Target, IrrE N-terminal-like domain-containing protein from unclassified Krylovirinae: MSKKVIAHPYDVVVHLHTDRAKLARAAMHSRDAREELLDSLDGVAGVCCGRGAHVHIGVFVDGAVYRRQTLVHELVHACMEILGDAGVPVERSNNEALAYLLDNLYARLEGFL

Starting minibinder: MKRLVVELLEDNDDHTTVRARLIDEDDDGRERVLFTIYRSFPSSNKEALPRLVRFMRRLLRSQ

Predicted starting complex, target first:
């Protein structure tokens, strides 16, 4: 399964994949790079990778609770990359950009697990 | 100059999390991140890190 949503206002496309081969195909353009990425995902529970305006999240585990936990874990990585690229700091005194971004992405993506 | 940076963000007996980045640094020392990948795996999976490094090395050479 693969789904995508746009992370507003940052214009980053966040992709969710539950199939390792689909993630590798979406994240890489050449056959050699796809095969190497796919091989590297063997035995991996979760992944977050990105290039340019695209972030790819993989959740490759079974069990409803474990899948949701893995999605949250990878979304934290995705959010930090998105905010970092946008120059938006995440601080103890103010982390609302992270809270809203994570809330929004999780609400839009978790139903596809 | 292009370089591969690999960081062990969490590494305990049960779970390992790694971040790998391809970074392009210009003569002024400004960095541009070309690709980032985070990966989580059971620490018992001894092949996950070597395979990630192999992928990243080949990606670096193709730049």
């Amino acid at each position: 399964m693969s789904k995508k949503v746009i992370a507003h206002p940052y214009d980053v496309v966040v992709h969710l994949h539950t199939d390792r081969a689909k993630l590798a195909r979406a994240a890489m353009h050449s056959r050699d790079a796809r095969e190497e990425l796919l091989d590297s995902l063997d035995g991996v529970a979760g992944v977050c990778c990105g290039r340019g305006a695209h972030v790819h999240i993989g959740v490759f585990v079974d069990g409803a609770v474990y899948r949701r936990q893995t999605l949250v874990h990878e979304l934290v990585h995705a959010c930090m990359e998105i905010l970092g690229d946008a120059g938006v700091p995440v601080e103890r005194s103010n982390n609302e950009a992270l809270a809203y971004l994570l809330d929004n992405l999780y609400a839009r993506l978790e139903g596809f697990l | 100059m292009k370089r591969l940076v690999v960081e062990l963000l969490e590494d305990n007996d049960d779970h390992t999390t790694v971040r790998a980045r391809l970074i392009d640094e210009d003569d002024d020392g400004r960095e541009r991140v070309l690709f980032t990948i985070y990966r989580s795996f059971p620490s018992s999976n001894k092949e996950a890190l070597p395979r990630l490094v192999r992928f990243m090395r080949r990606l670096l050479r193709s730049q």

All structures and outcomes were computed rather than measured, with each effect judged by comparing predicted interfaces.

## Step 1: Positions 35 and 59

With p.Phe35Asn and p.Leu59Phe, the binder ranked about level with the starting design, which remained the working design. Phe35, on the binder's third strand, had lain against target Met28, Cys49, Gly50 and Arg51, whereas asparagine only grazed Gly50. The new Phe59 in the binder's helix settled against Met28, perhaps making up for the lost ring.

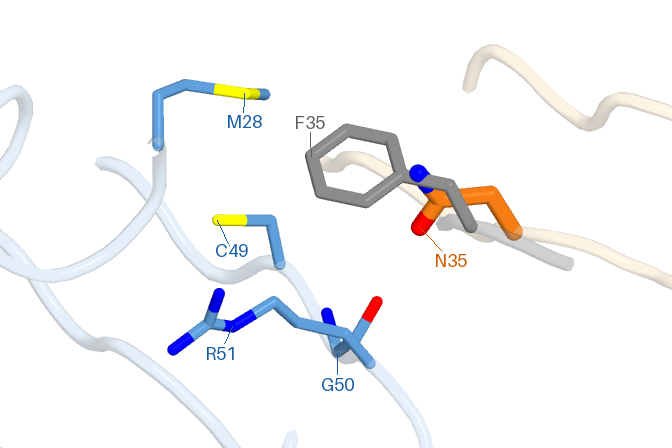
The p.Phe35Asn substitution beside target Met28, Cys49, Gly50 and Arg51, with the old side chain gray, the new one orange and target residues blue. Each close-up shows one of several predicted models, with close polar atoms joined by dashes; only those that persist from model to model count as bonds in the text.

## Step 2: Positions 39 and 58

The substitutions p.Arg39Asn and p.Arg58Gln ranked far higher and were carried forward. On the third strand, Asn39 gave up arginine's hydrogen bonds to target Ser40 but still touched Val44. In the helix, Gln58 traded a salt bridge with target Glu36 for contact with Asp32 and Glu36. Binder Phe41 also reached Val44, and binder Asn45 gained a hydrogen bond to the backbone of target Asp42. The strand may have seated better without a long charged side chain, though neither substitution was tested alone.

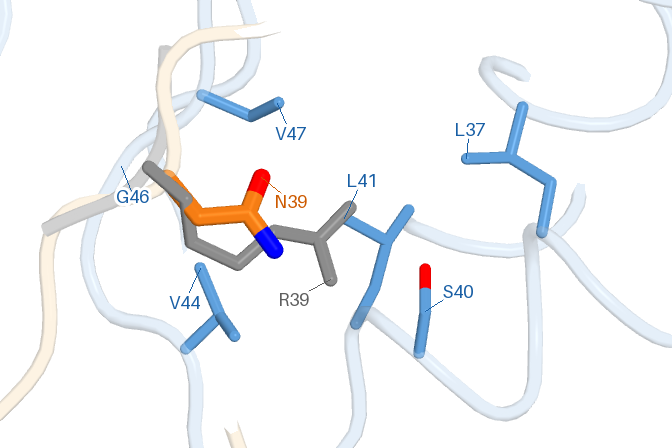
The p.Arg39Asn substitution with target Leu37, Ser40, Leu41, Val44, Gly46 and Val47.

## Step 3: Positions 34, 37 and 54

Combining p.Leu34Met, p.Ile37Leu and p.Arg54Gln gave a design that ranked lower than the working design. Binder residue 34 stayed marginal to the interface. Leu37 kept target Cys49 but lost Val47, and the helix's Gln54 could not sustain arginine's salt bridge to target Glu36. Either loss could have mattered.

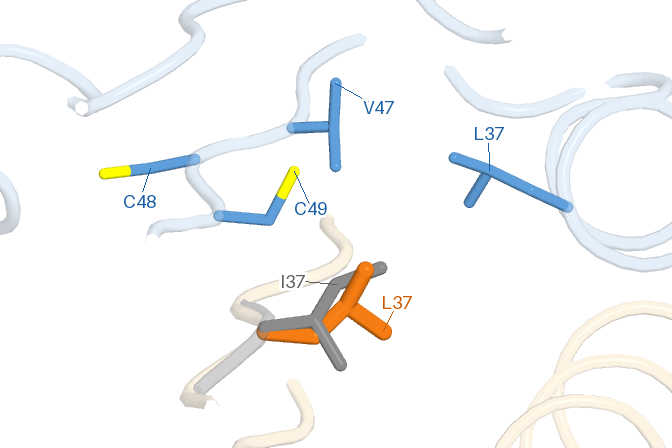
The binder's p.Ile37Leu with target Leu37, Val47, Cys48 and Cys49.

## Step 4: Positions 38 and 58

The ranking hardly moved with p.Tyr38Phe and p.Gln58Tyr, and neither was kept. Phe38 lost the hydroxyl's hydrogen bond to target Glu81 but still lay against Cys48, His77 and Glu81, suggesting that the ring mattered more than the hydroxyl. Tyr58 added contact with target Ala33 without evident benefit.

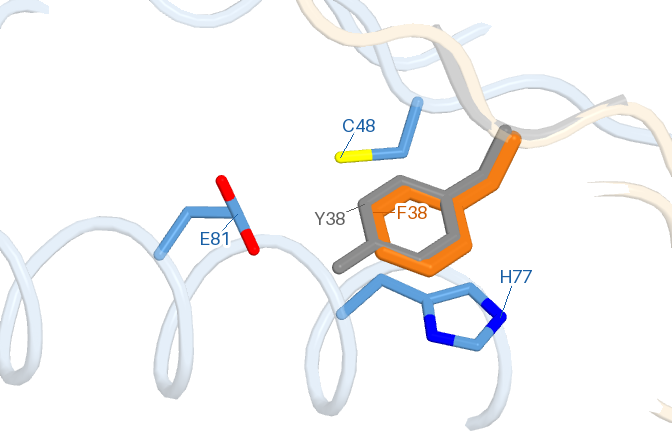
The p.Tyr38Phe substitution with target Cys48, His77 and Glu81.

## Step 5: Positions 35, 37 and 48

A design bearing p.Phe35Trp, p.Ile37Leu and p.Ala48Gly ranked far lower. Trp35 reached no more of the target than phenylalanine had, and binder Leu37 again lost target Val47. Gly48 gave up a faint contact with target Val44 and, being flexible, may have loosened the binder's helix.

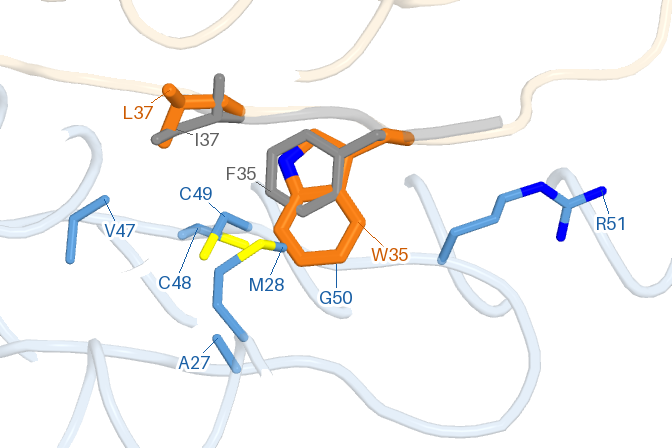
The p.Phe35Trp and p.Ile37Leu substitutions with target Ala27, Met28 and Val47 through Arg51.

## Step 6: Positions 45 and 55

Together, p.Asn45Gly and p.Phe55Trp ranked far lower. From a binder loop, Asn45 had hydrogen-bonded to the backbone of target Asp42 and Gly43; glycine made no lasting contact. In the helix, Trp55 kept phenylalanine's contacts with target Met28, Glu36 and Leu37 and added a hydrogen bond to Ala33's backbone. The lost loop anchor was a plausible cause, as was the larger ring.

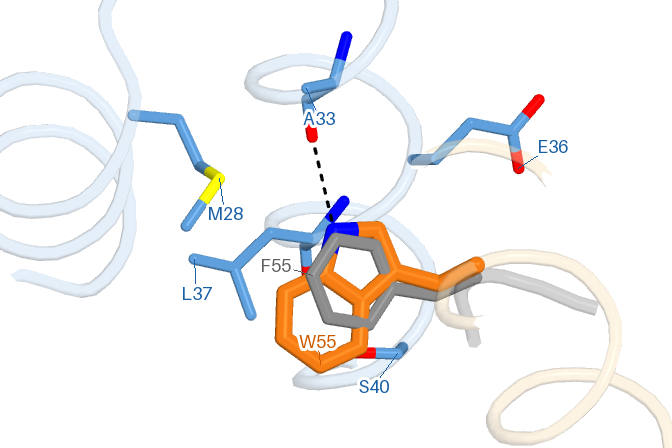
The p.Phe55Trp substitution with target Met28, Ala33, Glu36, Leu37 and Ser40.

## Step 7: Positions 45 and 55 again

The pair p.Asn45His and p.Phe55Leu ranked lower. His45 rested against target Gly43 without asparagine's hydrogen bonds. Leu55 touched target Glu36, Leu37 and Ser40 but no longer Met28, so a nonpolar contact was lost along with the polar ones.

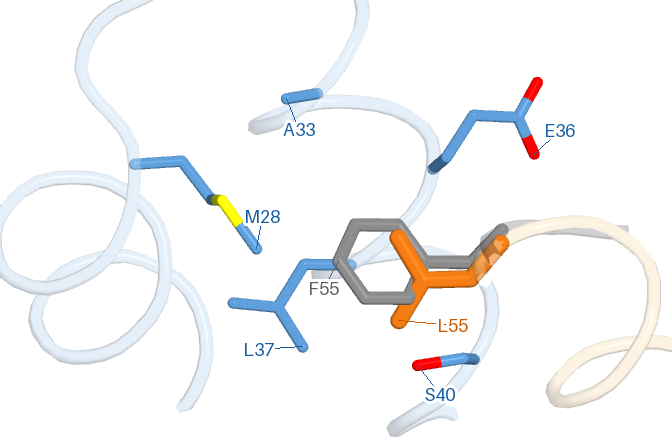
The p.Phe55Leu substitution with target Met28, Ala33, Glu36, Leu37 and Ser40.

## Step 8: Positions 39, 51 and 57

With p.Asn39Leu, p.Arg51Lys and p.Arg57Glu, the binder ranked higher and became the working design. Leu39 spanned target Val44 and Val47, a greasy patch of which asparagine had reached only Val44. In the helix, Lys51 preserved arginine's salt bridges to target Asp39 and Asp42, while residue 57 had no stable target contact before or after. Leucine offered the clearest explanation, although its effect was not isolated.

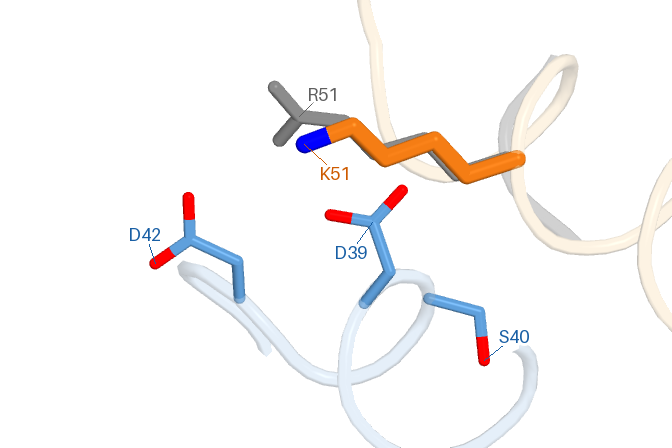
The p.Arg51Lys substitution with target Asp39, Ser40 and Asp42.

## Step 9: Positions 4 and 27

Introducing p.Leu4Ile and p.Asp27Glu left the ranking essentially unchanged, and the working design stood. Both were conservative changes, in the binder's first strand and a loop, and neither position engaged the target. A salt bridge from binder Arg21 to target Glu81 returned with no apparent gain.

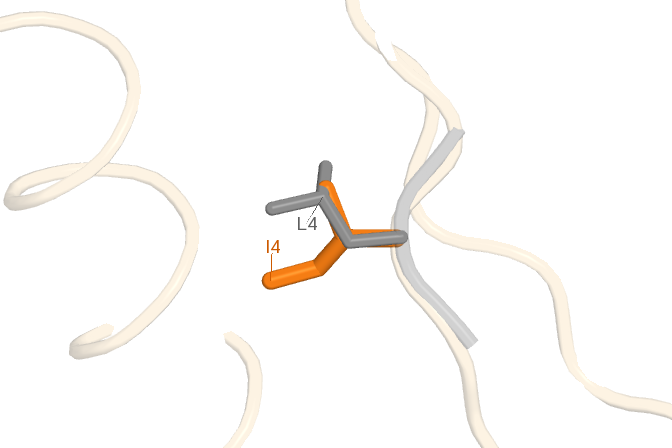
The p.Leu4Ile substitution, with no target residue near enough to draw.

## Step 10: Positions 8 and 62

The design with p.Leu8Ile and p.Ser62Asp ranked about the same and was set aside. Binder residue 8 remained out of contact. Asp62, near the end of the helix, gained a hydrogen bond to target Ser30, but such peripheral bonds compete with water and may add little.

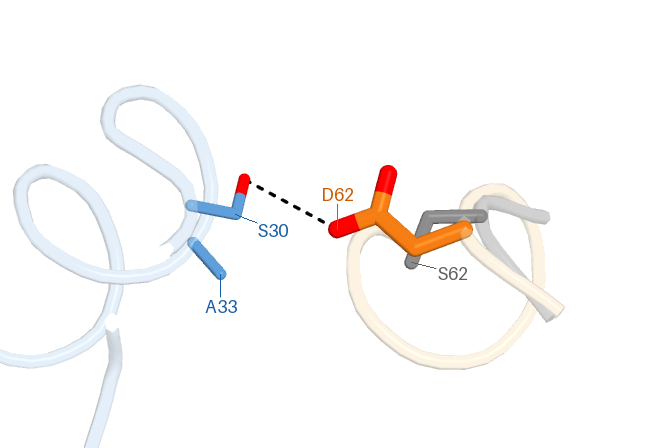
The p.Ser62Asp substitution with target Ser30 and Ala33.

## Step 11: Positions 45 and 58

After p.Asn45Phe and p.Gln58Lys, the binder ranked far lower. Phe45 could not reproduce asparagine's hydrogen bonds and lost its hold on the target loop. Lys58 touched target Asp32 and Glu36 as glutamine had, forming no salt bridge, and binder Lys51 lost its bridge to target Asp39. Position 45 seemed the likelier cause.

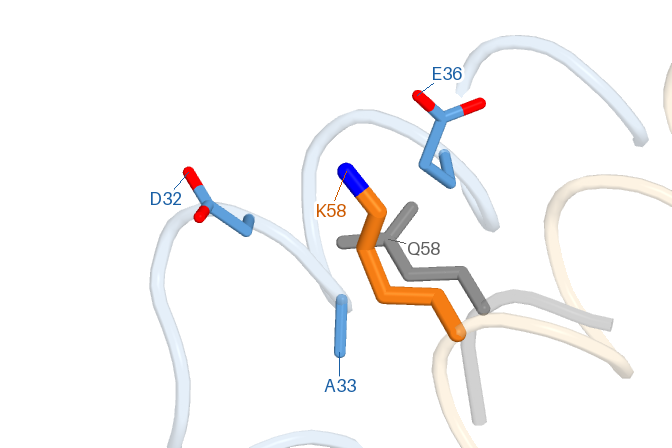
The p.Gln58Lys substitution with target Asp32, Ala33 and Glu36.

## Step 12: Positions 8 and 41

Pairing p.Leu8Ile with p.Phe41Tyr made little difference to the ranking, so the working design stayed. Binder Ile8 again made no contact. Tyr41, on the third strand, lay against target Val44 just as phenylalanine had, and its hydroxyl found no partner on the target.

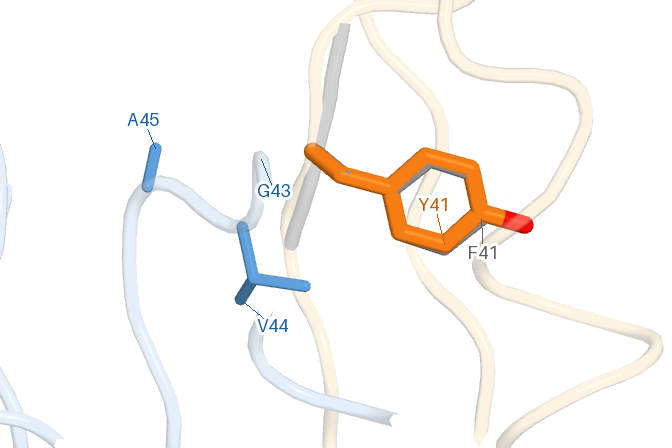
The p.Phe41Tyr substitution with target Gly43, Val44 and Ala45.

## Step 13: Positions 38 and 41

The substitutions p.Tyr38Glu and p.Phe41Gln ranked lower. Glu38 kept the backbone bond to target Cys48 and contact with His77, but lost the ring's contacts with Cys48 and Glu81. It also brought negative charge close to target Glu74, which was probably unfavorable. Gln41 still touched target Val44.

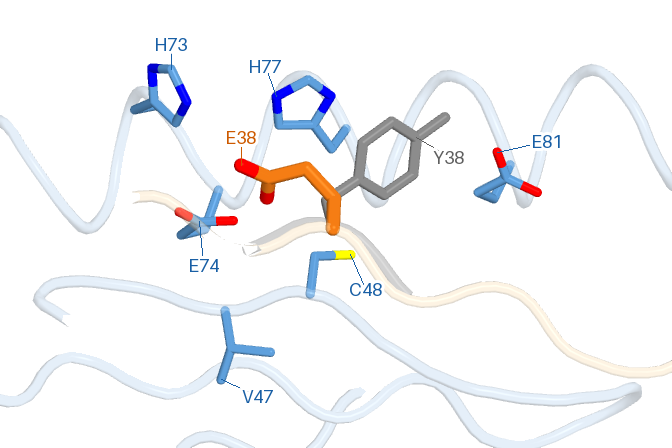
The p.Tyr38Glu substitution with target Val47, Cys48, His73, Glu74, His77 and Glu81.

## Step 14: Positions 40 and 42

With p.Ser40Asn and p.Pro42Leu, the design ranked lower. Asn40 maintained the backbone pairing with target Ala45 and Gly46 and added contact with His73, while Leu42 lost proline's light touch on target Gly43. Binder Asn45, though unchanged, lost its hydrogen bonds, perhaps because the rigid proline had helped position its loop.

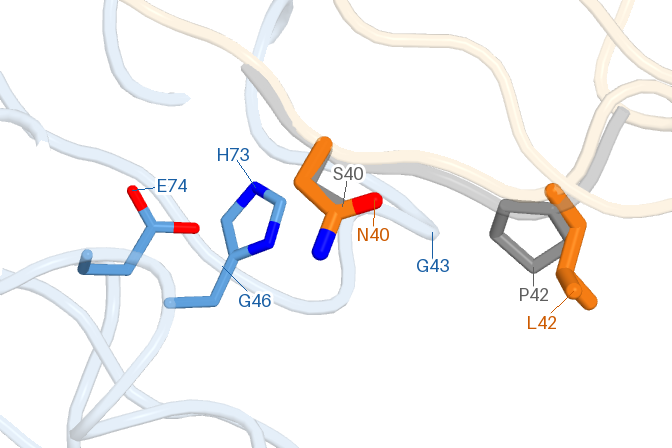
The p.Ser40Asn and p.Pro42Leu substitutions with target Gly43, Gly46, His73 and Glu74.

## Step 15: Positions 39 and 40

The combination of p.Leu39Phe and p.Ser40Trp ranked about level and was not adopted. Phe39 added target Ser40 and Leu41 to the valines that leucine had covered. Trp40 kept the backbone pairing and spread across target Gly46, Tyr66, Gln69, Thr70 and His73. Binder Lys51 lost its salt bridge to target Asp42, which may have offset the broader contact.

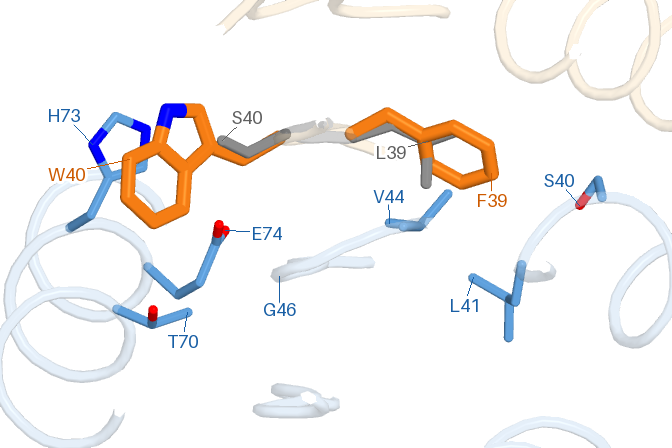
The binder's p.Ser40Trp and p.Leu39Phe with target Ser40, Leu41, Val44, Gly46, Thr70, His73 and Glu74.

## Step 16: Positions 36 and 55

Introducing p.Thr36Tyr and p.Phe55Glu produced a design that ranked far lower. Tyr36 retained the backbone bond to target Gly50 and gained contacts with Cys48, Cys49 and Glu81. Glu55, however, left Met28, Glu36 and Leu37 for target Asp39 and Ser40. Exchanging a nonpolar ring for a carboxylate beside this acidic helix probably cost more than the tyrosine supplied.

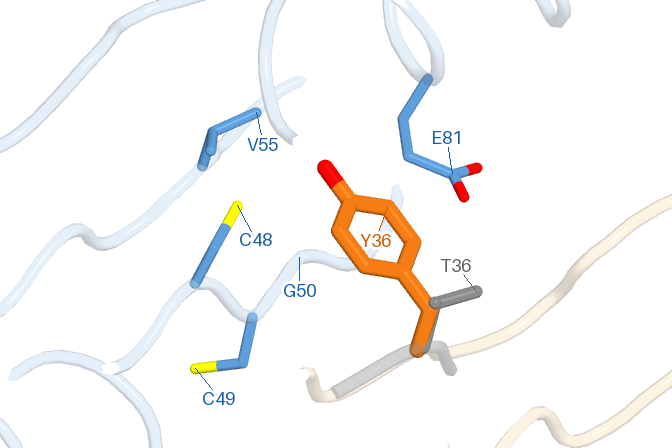
The p.Thr36Tyr substitution with target Cys48, Cys49, Gly50, Val55 and Glu81.

## Step 17: Positions 45 and 51

The binder carrying p.Asn45Gln and p.Lys51Gln ranked lower. Gln45, one methylene longer than asparagine, lost the hydrogen bonds and only brushed target Gly43. Neutral Gln51 stayed against target Asp39 and Ser40 but gave up the salt bridges to Asp39 and Asp42, and binder Arg54 lost its bridge to Asp39 too. Both reach and charge may have mattered.

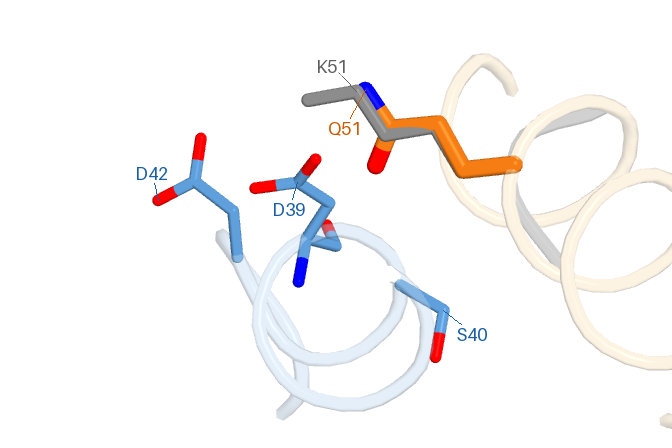
The p.Lys51Gln substitution with target Asp39, Ser40 and Asp42.

## Step 18: Positions 37 and 40

Together, p.Ile37His and p.Ser40Arg ranked lower. His37 kept target Cys49 but, like leucine earlier, lost Val47, which suggested that isoleucine's branched shape suited the site. Arg40 preserved the backbone pairing and lay against target Gly46 and His73 without forming a salt bridge to nearby Glu74.

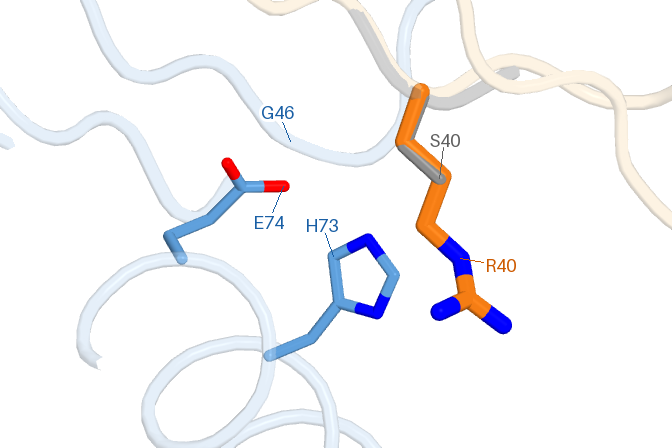
The p.Ser40Arg substitution with target Gly46, His73 and Glu74.

## Step 19: Positions 45 and 51 again

With p.Asn45Tyr and p.Lys51Arg, the design ranked far lower. Tyr45 lost asparagine's hydrogen bonds and made no persistent contact. Binder Arg51 hydrogen-bonded to the backbone of target Asp39 and Asp42 in place of lysine's salt bridges. Since arginine had served here in earlier working designs, tyrosine was the stronger suspect.

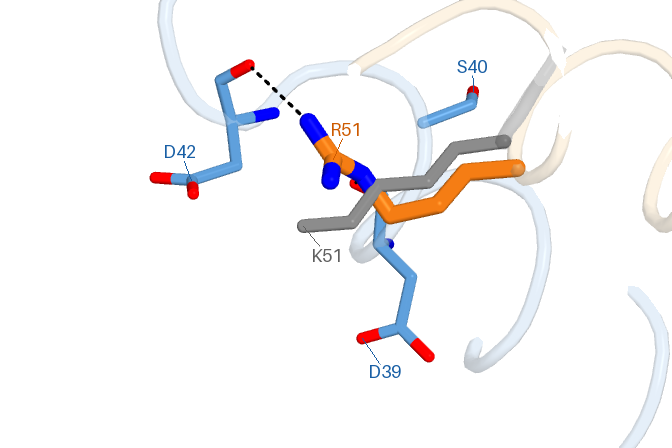
The p.Lys51Arg substitution with target Asp39, Ser40 and Asp42.

## What the predictions favored

The best design came from step 8. It carried p.Arg39Leu, p.Arg51Lys, p.Arg57Glu and p.Arg58Gln, ranked far higher than the start and had a confidently predicted interface.

Its sequence: MKRLVVELLEDNDDHTTVRARLIDEDDDGRERVLFTIYLSFPSSNKEALPKLVRFMEQLLRSQ

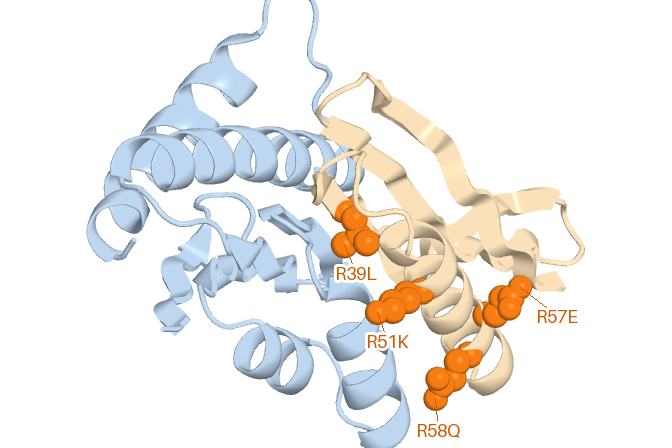
The final complex, with the target pale blue, the binder pale orange and side chains that differ from the start as orange spheres.

The predictions favored a binder strand paired through the backbones of residues 36, 38 and 40 with the target's Ala45 to Gly50 strand. Along it, they preferred isoleucine at 37 and leucine or phenylalanine at 39 against the target's valines, with an aromatic ring at 38 against His77 and Glu81. Phenylalanine or tyrosine served at 41. In the binder's helix, they favored Phe55 against target Met28 and Leu37, positive residues at 51 and 54 facing the target's acidic side chains, and glutamine or tyrosine at 58.

The most consistent preference was for Asn45, bonded to the backbone of target Asp42 and Gly43: every design that replaced it ranked lower, although each also carried another substitution. The predictions likewise argued against replacing binder Ile37 or Phe55, losing Pro42 just before the loop, or placing acidic residues at 38 or 55, where the target was already negatively charged.